An antibody Fv against HPr, one substitution at a time

The starting design is an antibody Fv that sits on a largely acidic patch of the bacterial phosphocarrier protein HPr. Its heavy chain lies against the target's strands, its light chain rests on a helix, and the two meet over the loop joining strand to helix.

Target sequence: MIKTQIKIINKLGLHARASAKFVSTAARFQSHIDVTKDSQTVNGKSIMGVMMLAANKGSELTLEIDGPDEEAMNEALVQLINNYFGEGE

Starting design: VH: QVQLVQSGAEVKKPGASVKVSCKASGYTFTDHNIHWVRQAPGQGLEWMGYINPKKGRTSYHQNFKDRVTMTRDTSISTAYMELSRLRSDDTAVYYCARWGSVGKNNPGFDIWGQGTTVTVSS VL: DIVMSQSPSSLSASVGDRVTITCKSSQSLDTLDGLKSLLAWYQQKPGKSPKLLIYWASTRASGVPDRFSGSGSGTDFTLTISSLQPEDFATYYCQQNLSGLTFGQGTKLEIK

Predicted complex (target, then binder):
Amino acid sequence: MIKTQIKIINKLGLHARASAKFVSTAARFQSHIDVTKDSQTVNGKSIMGVMMLAANKGSELTLEIDGPDEEAMNEALVQLINNYFGEGE
Amino acid sequence: QVQLVQSGAEVKKPGASVKVSCKASGYTFTDHNIHWVRQAPGQGLEWMGYINPKKGRTSYHQNFKDRVTMTRDTSISTAYMELSRLRSDDTAVYYCARWGSVGKNNPGFDIWGQGTTVTVSS
Amino acid sequence: DIVMSQSPSSLSASVGDRVTITCKSSQSLDTLDGLKSLLAWYQQKPGKSPKLLIYWASTRASGVPDRFSGSGSGTDFTLTISSLQPEDFATYYCQQNLSGLTFGQGTKLEIK
Repeated sequence: MIKTQIKIINKLGLHARASAKFVSTAARFQSHIDVTKDSQTVNGKSIMGVMMLAANKGSELTLEIDGPDEEAMNEALVQLINNYFGEGE
Repeated sequence: QVQLVQSGAEVKKPGASVKVSCKASGYTFTDHNIHWVRQAPGQGLEWMGYINPKKGRTSYHQNFKDRVTMTRDTSISTAYMELSRLRSDDTAVYYCARWGSVGKNNPGFDIWGQGTTVTVSS
Repeated sequence: DIVMSQSPSSLSASVGDRVTITCKSSQSLDTLDGLKSLLAWYQQKPGKSPKLLIYWASTRASGVPDRFSGSGSGTDFTLTISSLQPEDFATYYCQQNLSGLTFGQGTKLEIK
């Protein structure tokens, strides 16, 4: 199990397009993922769940990942977030 | 001070089951997955599967999926592995191992139990 | 399963020698961004549990002497012990964690 704390840094935060990229990236892996913001925990493979977090720029997330490919999943999601979800800003 | 302590050696007949315990101490039990790895005499290491002690979720290697059950009791910080329908080629040392925790730590098996010898013979 | 193959199967060496053990995977162990390789090395002495030496192909675990180093990427990986000590005679295993977990068959390092 990996527990990663990470900050949302892209301008628009976890809006619909960024949330879709998060979920599609997570879905490439077999591991389970929970995403927590402000004591709300959602399934990180659920577009409805991830969007319900309403995570704006500056939000702190906790990623809890466990499974046979958990390290690879964690690296992909951390890179996606730190790369502004490919939005340039 | 961080350690995993396993139950003692077992001698079983073919067709029986064995349940090995793994008690954790010196860290928060629910923060790390517990994996089970076995080693037949003179052979290498074989991964069997893991349990997430916080959620109780498991994942098993295909070779063991129909015979292994991994459980835990968080009140006593203990993980269990049960292997059923034992065969003579299940004779091995069975290890529990902690997978490294979150953050920039060790993403490998950083703490191992001492091993439990299981002998399956007629 | 990702197949892990170690070479050599056994090796004899003297205290003070430099030794190299190789590990080859059936597919690349690199992460999608290419920043890490999901490969670990373990040491196991007879009758003892394995001990983590290296993770991410080249990062030493806490408390591991600097004579142990790991290198490589993609499918080809190397463990190097720069100057053997008496306590280094053991069996060494590589292990991938890209998809599931698989160990190499082991390399036994013996005193000459």

Binder residues carry the prefix H: or L: for the heavy or light chain, and target residues carry none. Numbering is sequential along each chain. All structures and binding effects here come from computation rather than measurement.

At the outset, H:Lys54, H:Lys55 and H:Arg57 form salt bridges with Glu64, Asp34 and Asp66, respectively. H:Tyr50 and L:Gly100 hydrogen-bond to the target's loop backbone at Gly67 and Pro68, while CDR-L1 lies along the helix at Glu71, Ala72 and Glu75. Each round makes a substitution in the template, meaning the best design so far, and is judged against it.

Q: What does L:Ser99 to Ile do in CDR-L3?

A: Predicted affinity falls. The serine only grazes Pro68 and Asp69, and with isoleucine the complex cannot be modelled with confidence. A branched side chain may crowd the target's loop, but there are no reliable new contacts to confirm that.

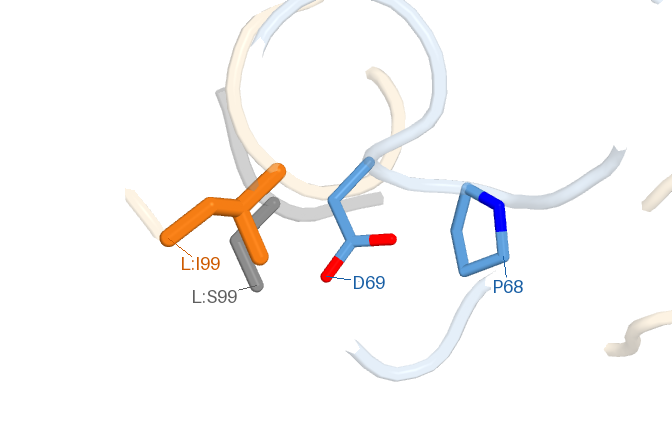
L:Ser99 to Ile beside Pro68 and Asp69, with the old side chain gray, the new one orange and target residues blue. These views use one predicted model apiece and draw its polar contacts as dashes; the text follows the consensus of the predictions, so the two can differ.

Q: How does H:Trp99 to Phe fare in CDR-H3?

A: It is predicted to weaken binding greatly. Tryptophan hydrogen-bonds to Glu70 at the start of the helix, whereas the variant has no dependable placement on the target. Phenylalanine is smaller and lacks the ring NH, and either difference could matter.

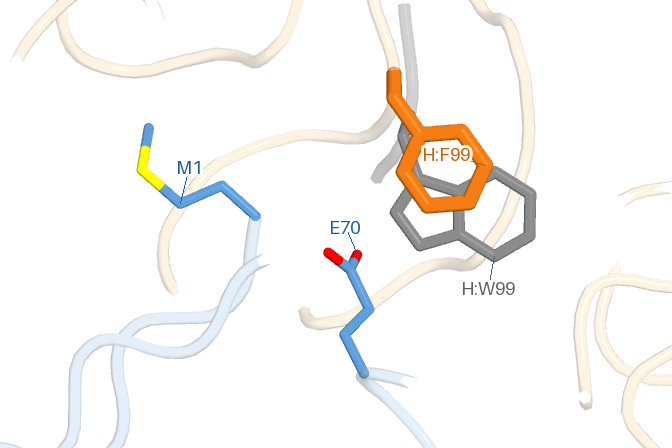
H:Trp99 to Phe, with the target's Met1 and Glu70.

Q: What about H:Gly103 to Arg, further along that loop?

A: Predicted affinity is essentially unchanged, so the starting design remains the template. Neither residue makes lasting contact with HPr. A positive charge might seem suited to an acidic target, but this one apparently finds no partner.

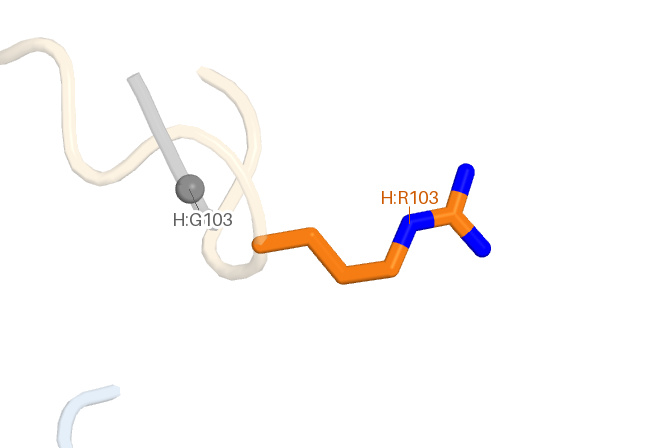
H:Gly103 to Arg, with the old binder laid onto the new pose and no target residue near enough to draw.

Q: What follows from L:Leu98 to Ala in CDR-L3?

A: Predicted affinity rises, and this variant becomes the template. Leucine brushes Pro68, Asp69 and Ala72, and alanine is just as loosely engaged with Phe29, Asp69 and Ala72.

The larger changes lie elsewhere. H:His35 now rests against Pro68, L:Leu32 meets Gln79, and L:Lys36 forms a salt bridge with Glu71. Meanwhile H:Lys54 loses its bridge to Glu64, H:Trp99 its hydrogen bond to Glu70, and H:Pro107 its packing against Glu71. The smaller side chain may let the Fv settle differently, though no single contact explains the gain.

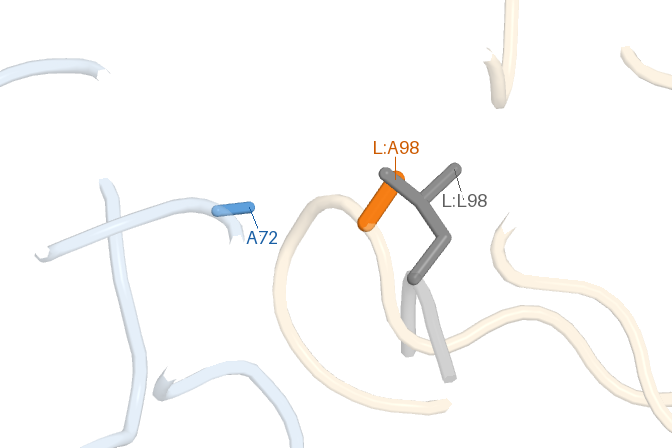
L:Leu98 to Ala, with the target's Ala72.

Q: With alanine now next door, what does L:Ser99 to Ile do?

A: Predicted affinity falls sharply. In this template the serine hydrogen-bonds to the backbone of Arg28, which an isoleucine side chain cannot do. The variant again has no trustworthy bound arrangement. Taken together, the two rounds suggest that a small, polar residue suits this spot.

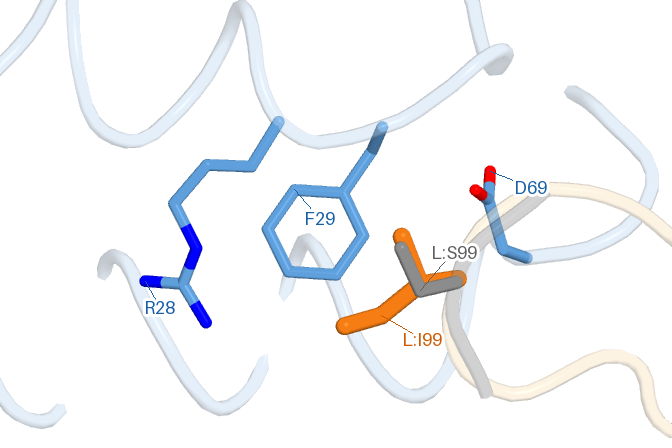
L:Ser99 to Ile near Arg28, Phe29 and Asp69, with the variant laid onto the earlier design's pose.

Q: What is the effect of H:His35 to Tyr in CDR-H1?

A: It is predicted to strengthen binding and is carried forward. Histidine lies against Pro68, and tyrosine keeps that contact while adding a hydrogen bond to the backbone of Gly67. H:Lys55 also gains a salt bridge with Glu64. The longer side chain plausibly brings a polar group within reach of the target's loop while still offering proline a ring to lean on.

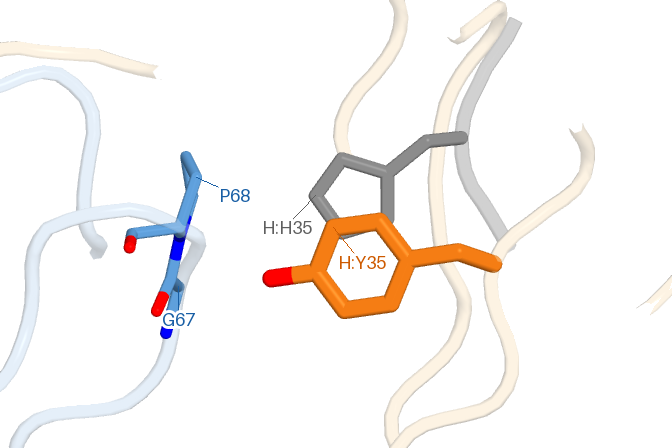
H:His35 to Tyr, with the target's Gly67 and Pro68.

Q: How does the design respond to L:Asn97 to Gly in CDR-L3?

A: Predicted affinity falls steeply. Asparagine only skims Pro68, Asp69 and Ala72, and glycine skims Pro68, Asp69 and Glu71, so local contacts explain little. Elsewhere H:Trp99 regains its bond to Glu70, but the bridges from H:Lys55 to Glu64 and L:Lys36 to Glu71 disappear, and L:Leu38 leaves Ala72. Glycine may make CDR-L3 too flexible.

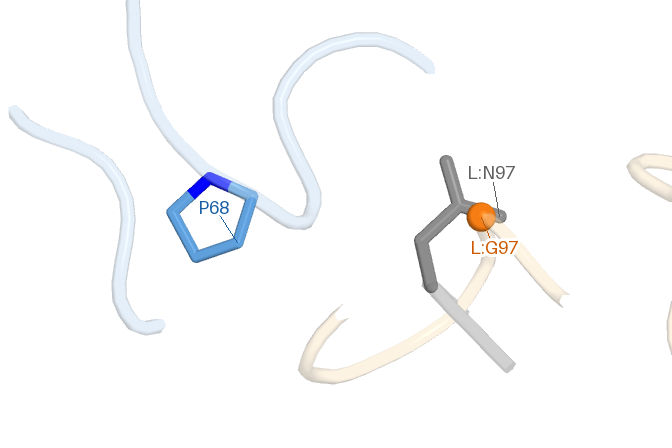
L:Asn97 to Gly, with the target's Pro68.

Q: What happens with H:Arg57 to Gly in CDR-H2?

A: Binding is predicted to weaken greatly. Arginine lies against His32 and forms salt bridges with Asp34 and Asp66, while glycine retains only a faint contact with His32. The hydrogen bonds from H:Tyr50 to Asp66 and from the L:Asp33 backbone to Glu75 also go. New ones form from H:Thr58 to His32, H:Ser59 to Gln30 and L:Asn97 to Pro68, but they apparently cannot replace a long, positive side chain between the aspartates.

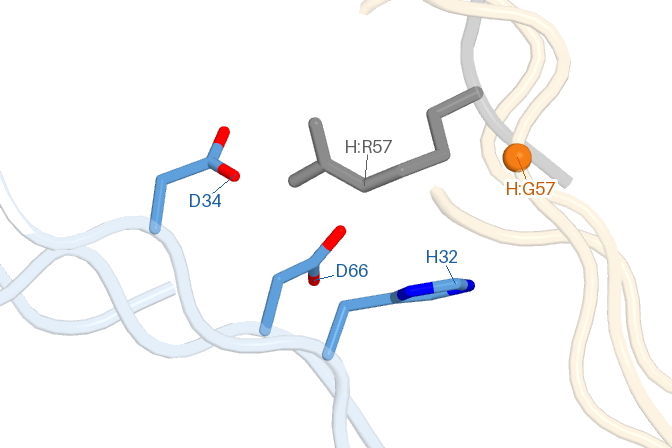
H:Arg57 to Gly, with the target's His32, Asp34 and Asp66.

Q: Back in CDR-L3, what does L:Asn97 to Tyr do?

A: Predicted affinity falls. Tyrosine replaces asparagine's glancing contacts with packing against Glu71, H:Pro107 meets that residue too, and L:Lys36 bridges to Glu75. However, H:Tyr50 loses a hydrogen bond to Asp66, H:Lys55 its bridge to Glu64, and L:Leu32 its backbone bond to Glu75. With both glycine and tyrosine faring worse, asparagine's moderate size and polarity may help position the surrounding interface.

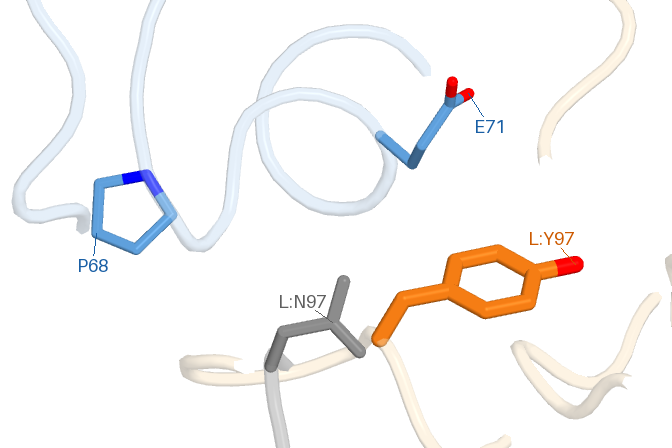
L:Asn97 to Tyr, with the target's Pro68 and Glu71.

Q: And H:Arg57 to Leu?

A: This is predicted to weaken binding. Leucine preserves the packing against His32 but has no charge to offer Asp34 or Asp66. H:Tyr50 loses a hydrogen bond to Asp66 and H:Lys55 its bridge to Asp34, although L:Asn97 gains a bond to the Pro68 backbone. The loss is milder than with glycine, suggesting that arginine's bulk and charge both contribute.

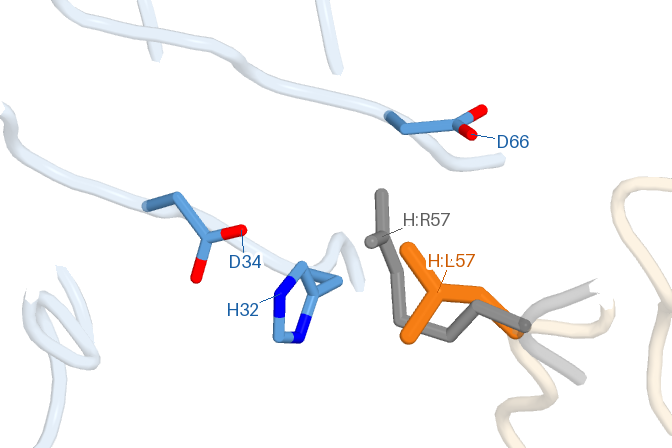
H:Arg57 to Leu, with the target's His32, Asp34 and Asp66.

Q: What comes of H:Tyr50 to Gln, also in CDR-H2?

A: Predicted affinity falls a long way. Tyrosine hydrogen-bonds to the backbone and side chain of Asp66 and lies across Asp66, Gly67 and Pro68. Glutamine keeps only the packing at Gly67, and the bridge from H:Lys55 to Asp34 is lost. Glutamine can form hydrogen bonds too, so the site probably depends on the reach and flat surface of the ring.

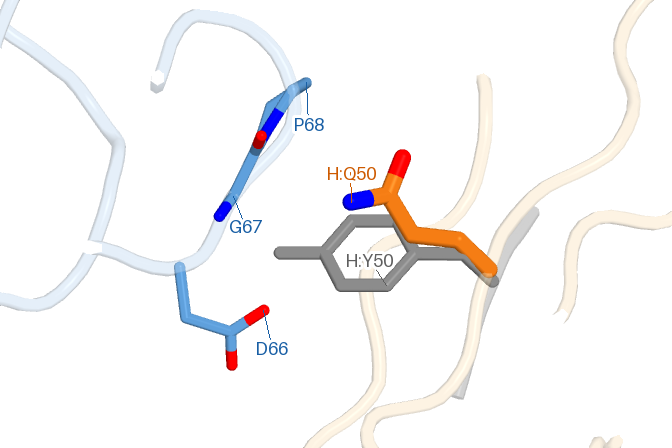
H:Tyr50 to Gln near Asp66, Gly67 and Pro68, with the old binder laid onto the new pose.

Q: How does H:Tyr35 to Ile compare with the template?

A: Binding is predicted to weaken, so tyrosine stays. Its bond to Gly67 and packing against Pro68 vanish, and isoleucine finds no consistent contact. H:Trp47 and H:Ser59 pick up Gln30 and H:Trp99 meets Pro68, but H:Tyr50 loses a bond to Asp66 and H:Lys55 parts from Asp34 and Glu64. Isoleucine seems too short for a loop that both histidine and tyrosine can touch.

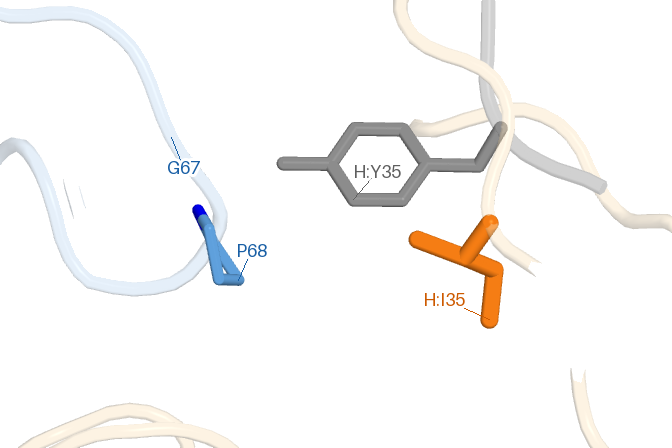
H:Tyr35 to Ile, with the target's Gly67 and Pro68.

Q: What does L:Leu38 to Tyr do in CDR-L1?

A: Predicted affinity rises, making this the new template. Like leucine, tyrosine rests on Glu71 and Ala72, and it also hydrogen-bonds to Glu75, a turn further along the helix. Glu71 changes partners, gaining a hydrogen bond from H:Trp99 and packing from H:Trp99 and H:Pro107, while losing its bridge to L:Lys36 and bond to L:Trp56. The L:Asp33 backbone lets go of Glu75. The benefit may come from adding a hydroxyl without giving up packing, from the closer involvement of CDR-H3, or from both.

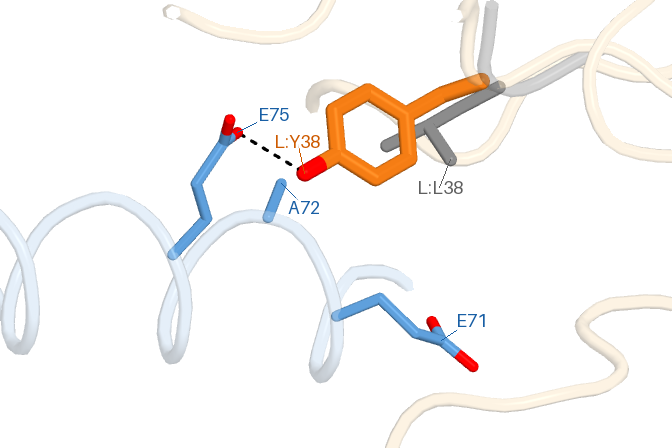
L:Leu38 to Tyr, with the target's Glu71, Ala72 and Glu75.

Q: What about L:Leu32 to Tyr in the same loop?

A: Predicted affinity holds about level, and the template keeps leucine. Either residue lies against Glu75 and Gln79 and bonds to Glu75 through its own backbone. That bond needs no particular side chain, and the new hydroxyl finds no partner, which probably explains the tie.

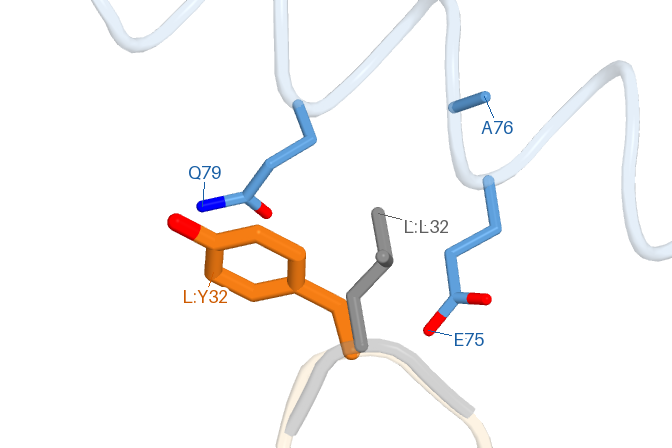
L:Leu32 to Tyr, with the target's Glu75, Ala76 and Gln79.

Q: How does the neighbouring substitution, L:Thr31 to Val, turn out?

A: It is predicted to weaken binding. Threonine sits against Glu75, whereas valine, similar in shape but nonpolar, contacts Ala72 and Ala76. H:Trp99 loses its hold on Glu71 and L:Leu32 its backbone bond to Glu75, despite new contacts from H:Val102 to Glu71, L:Asn97 to Pro68 and L:Ser99 to Arg28. Valine's preference for the alanines may shift the Fv on the helix.

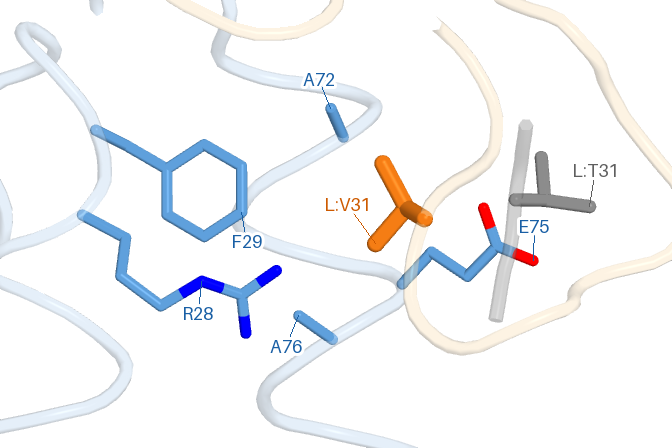
L:Thr31 to Val near Arg28, Phe29, Ala72, Glu75 and Ala76, with the old binder laid onto the new pose.

Q: What is the result of L:Gly100 to Asn in CDR-L3?

A: Predicted affinity falls, and the template is kept. Glycine's backbone hydrogen-bonds to Asp69, while asparagine gives up that bond and leans on Gln30. Having no side chain probably lets the backbone approach the target's loop closely.

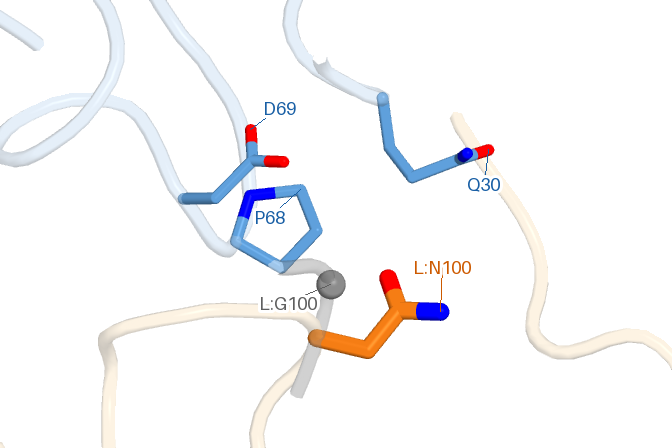
L:Gly100 to Asn, with the target's Gln30, Pro68 and Asp69.

The best design of the series combines L:Leu98 to Ala, H:His35 to Tyr and L:Leu38 to Tyr. Its predicted affinity is far above that of the start, and its interface is modelled with confidence.

Final design: VH: QVQLVQSGAEVKKPGASVKVSCKASGYTFTDHNIYWVRQAPGQGLEWMGYINPKKGRTSYHQNFKDRVTMTRDTSISTAYMELSRLRSDDTAVYYCARWGSVGKNNPGFDIWGQGTTVTVSS VL: DIVMSQSPSSLSASVGDRVTITCKSSQSLDTLDGLKSYLAWYQQKPGKSPKLLIYWASTRASGVPDRFSGSGSGTDFTLTISSLQPEDFATYYCQQNASGLTFGQGTKLEIK

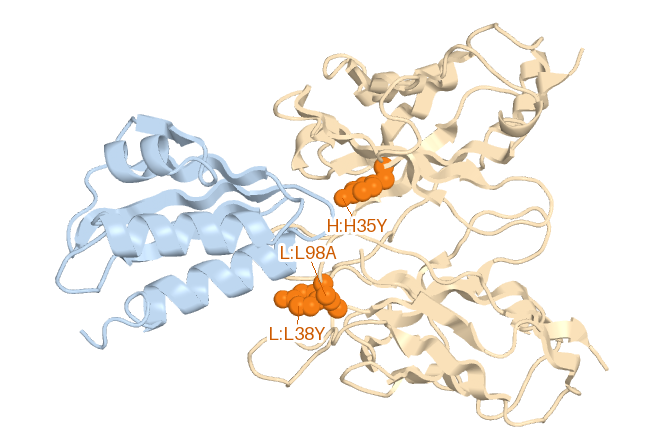
The whole final complex, with the target pale blue, the binder pale orange and side chains that differ from the start as orange spheres.

On HPr's strands, the predictions favor positive side chains that reach the acids directly: H:Arg57 at Asp34 and Asp66, where it also covers His32, and H:Lys55 at Asp34 and Glu64. Along the loop and helix they favor aromatic residues that can donate hydrogen bonds: H:Tyr50 at Asp66, H:Tyr35 at Gly67, H:Trp99 at Glu71 and L:Tyr38 at Glu75. Beside Glu75, polar L:Thr31 is preferred to valine. CDR-L3 does best in the models with compact residues, namely L:Asn97, L:Ala98, L:Ser99 and L:Gly100.

The same predictions argue against adding bulk to CDR-L3, cutting L:Asn97 down to glycine, or removing the charge, rings and hydrogen-bond donors at the central positions. Extra charge or a larger ring brings no expected gain where it finds nothing new to contact.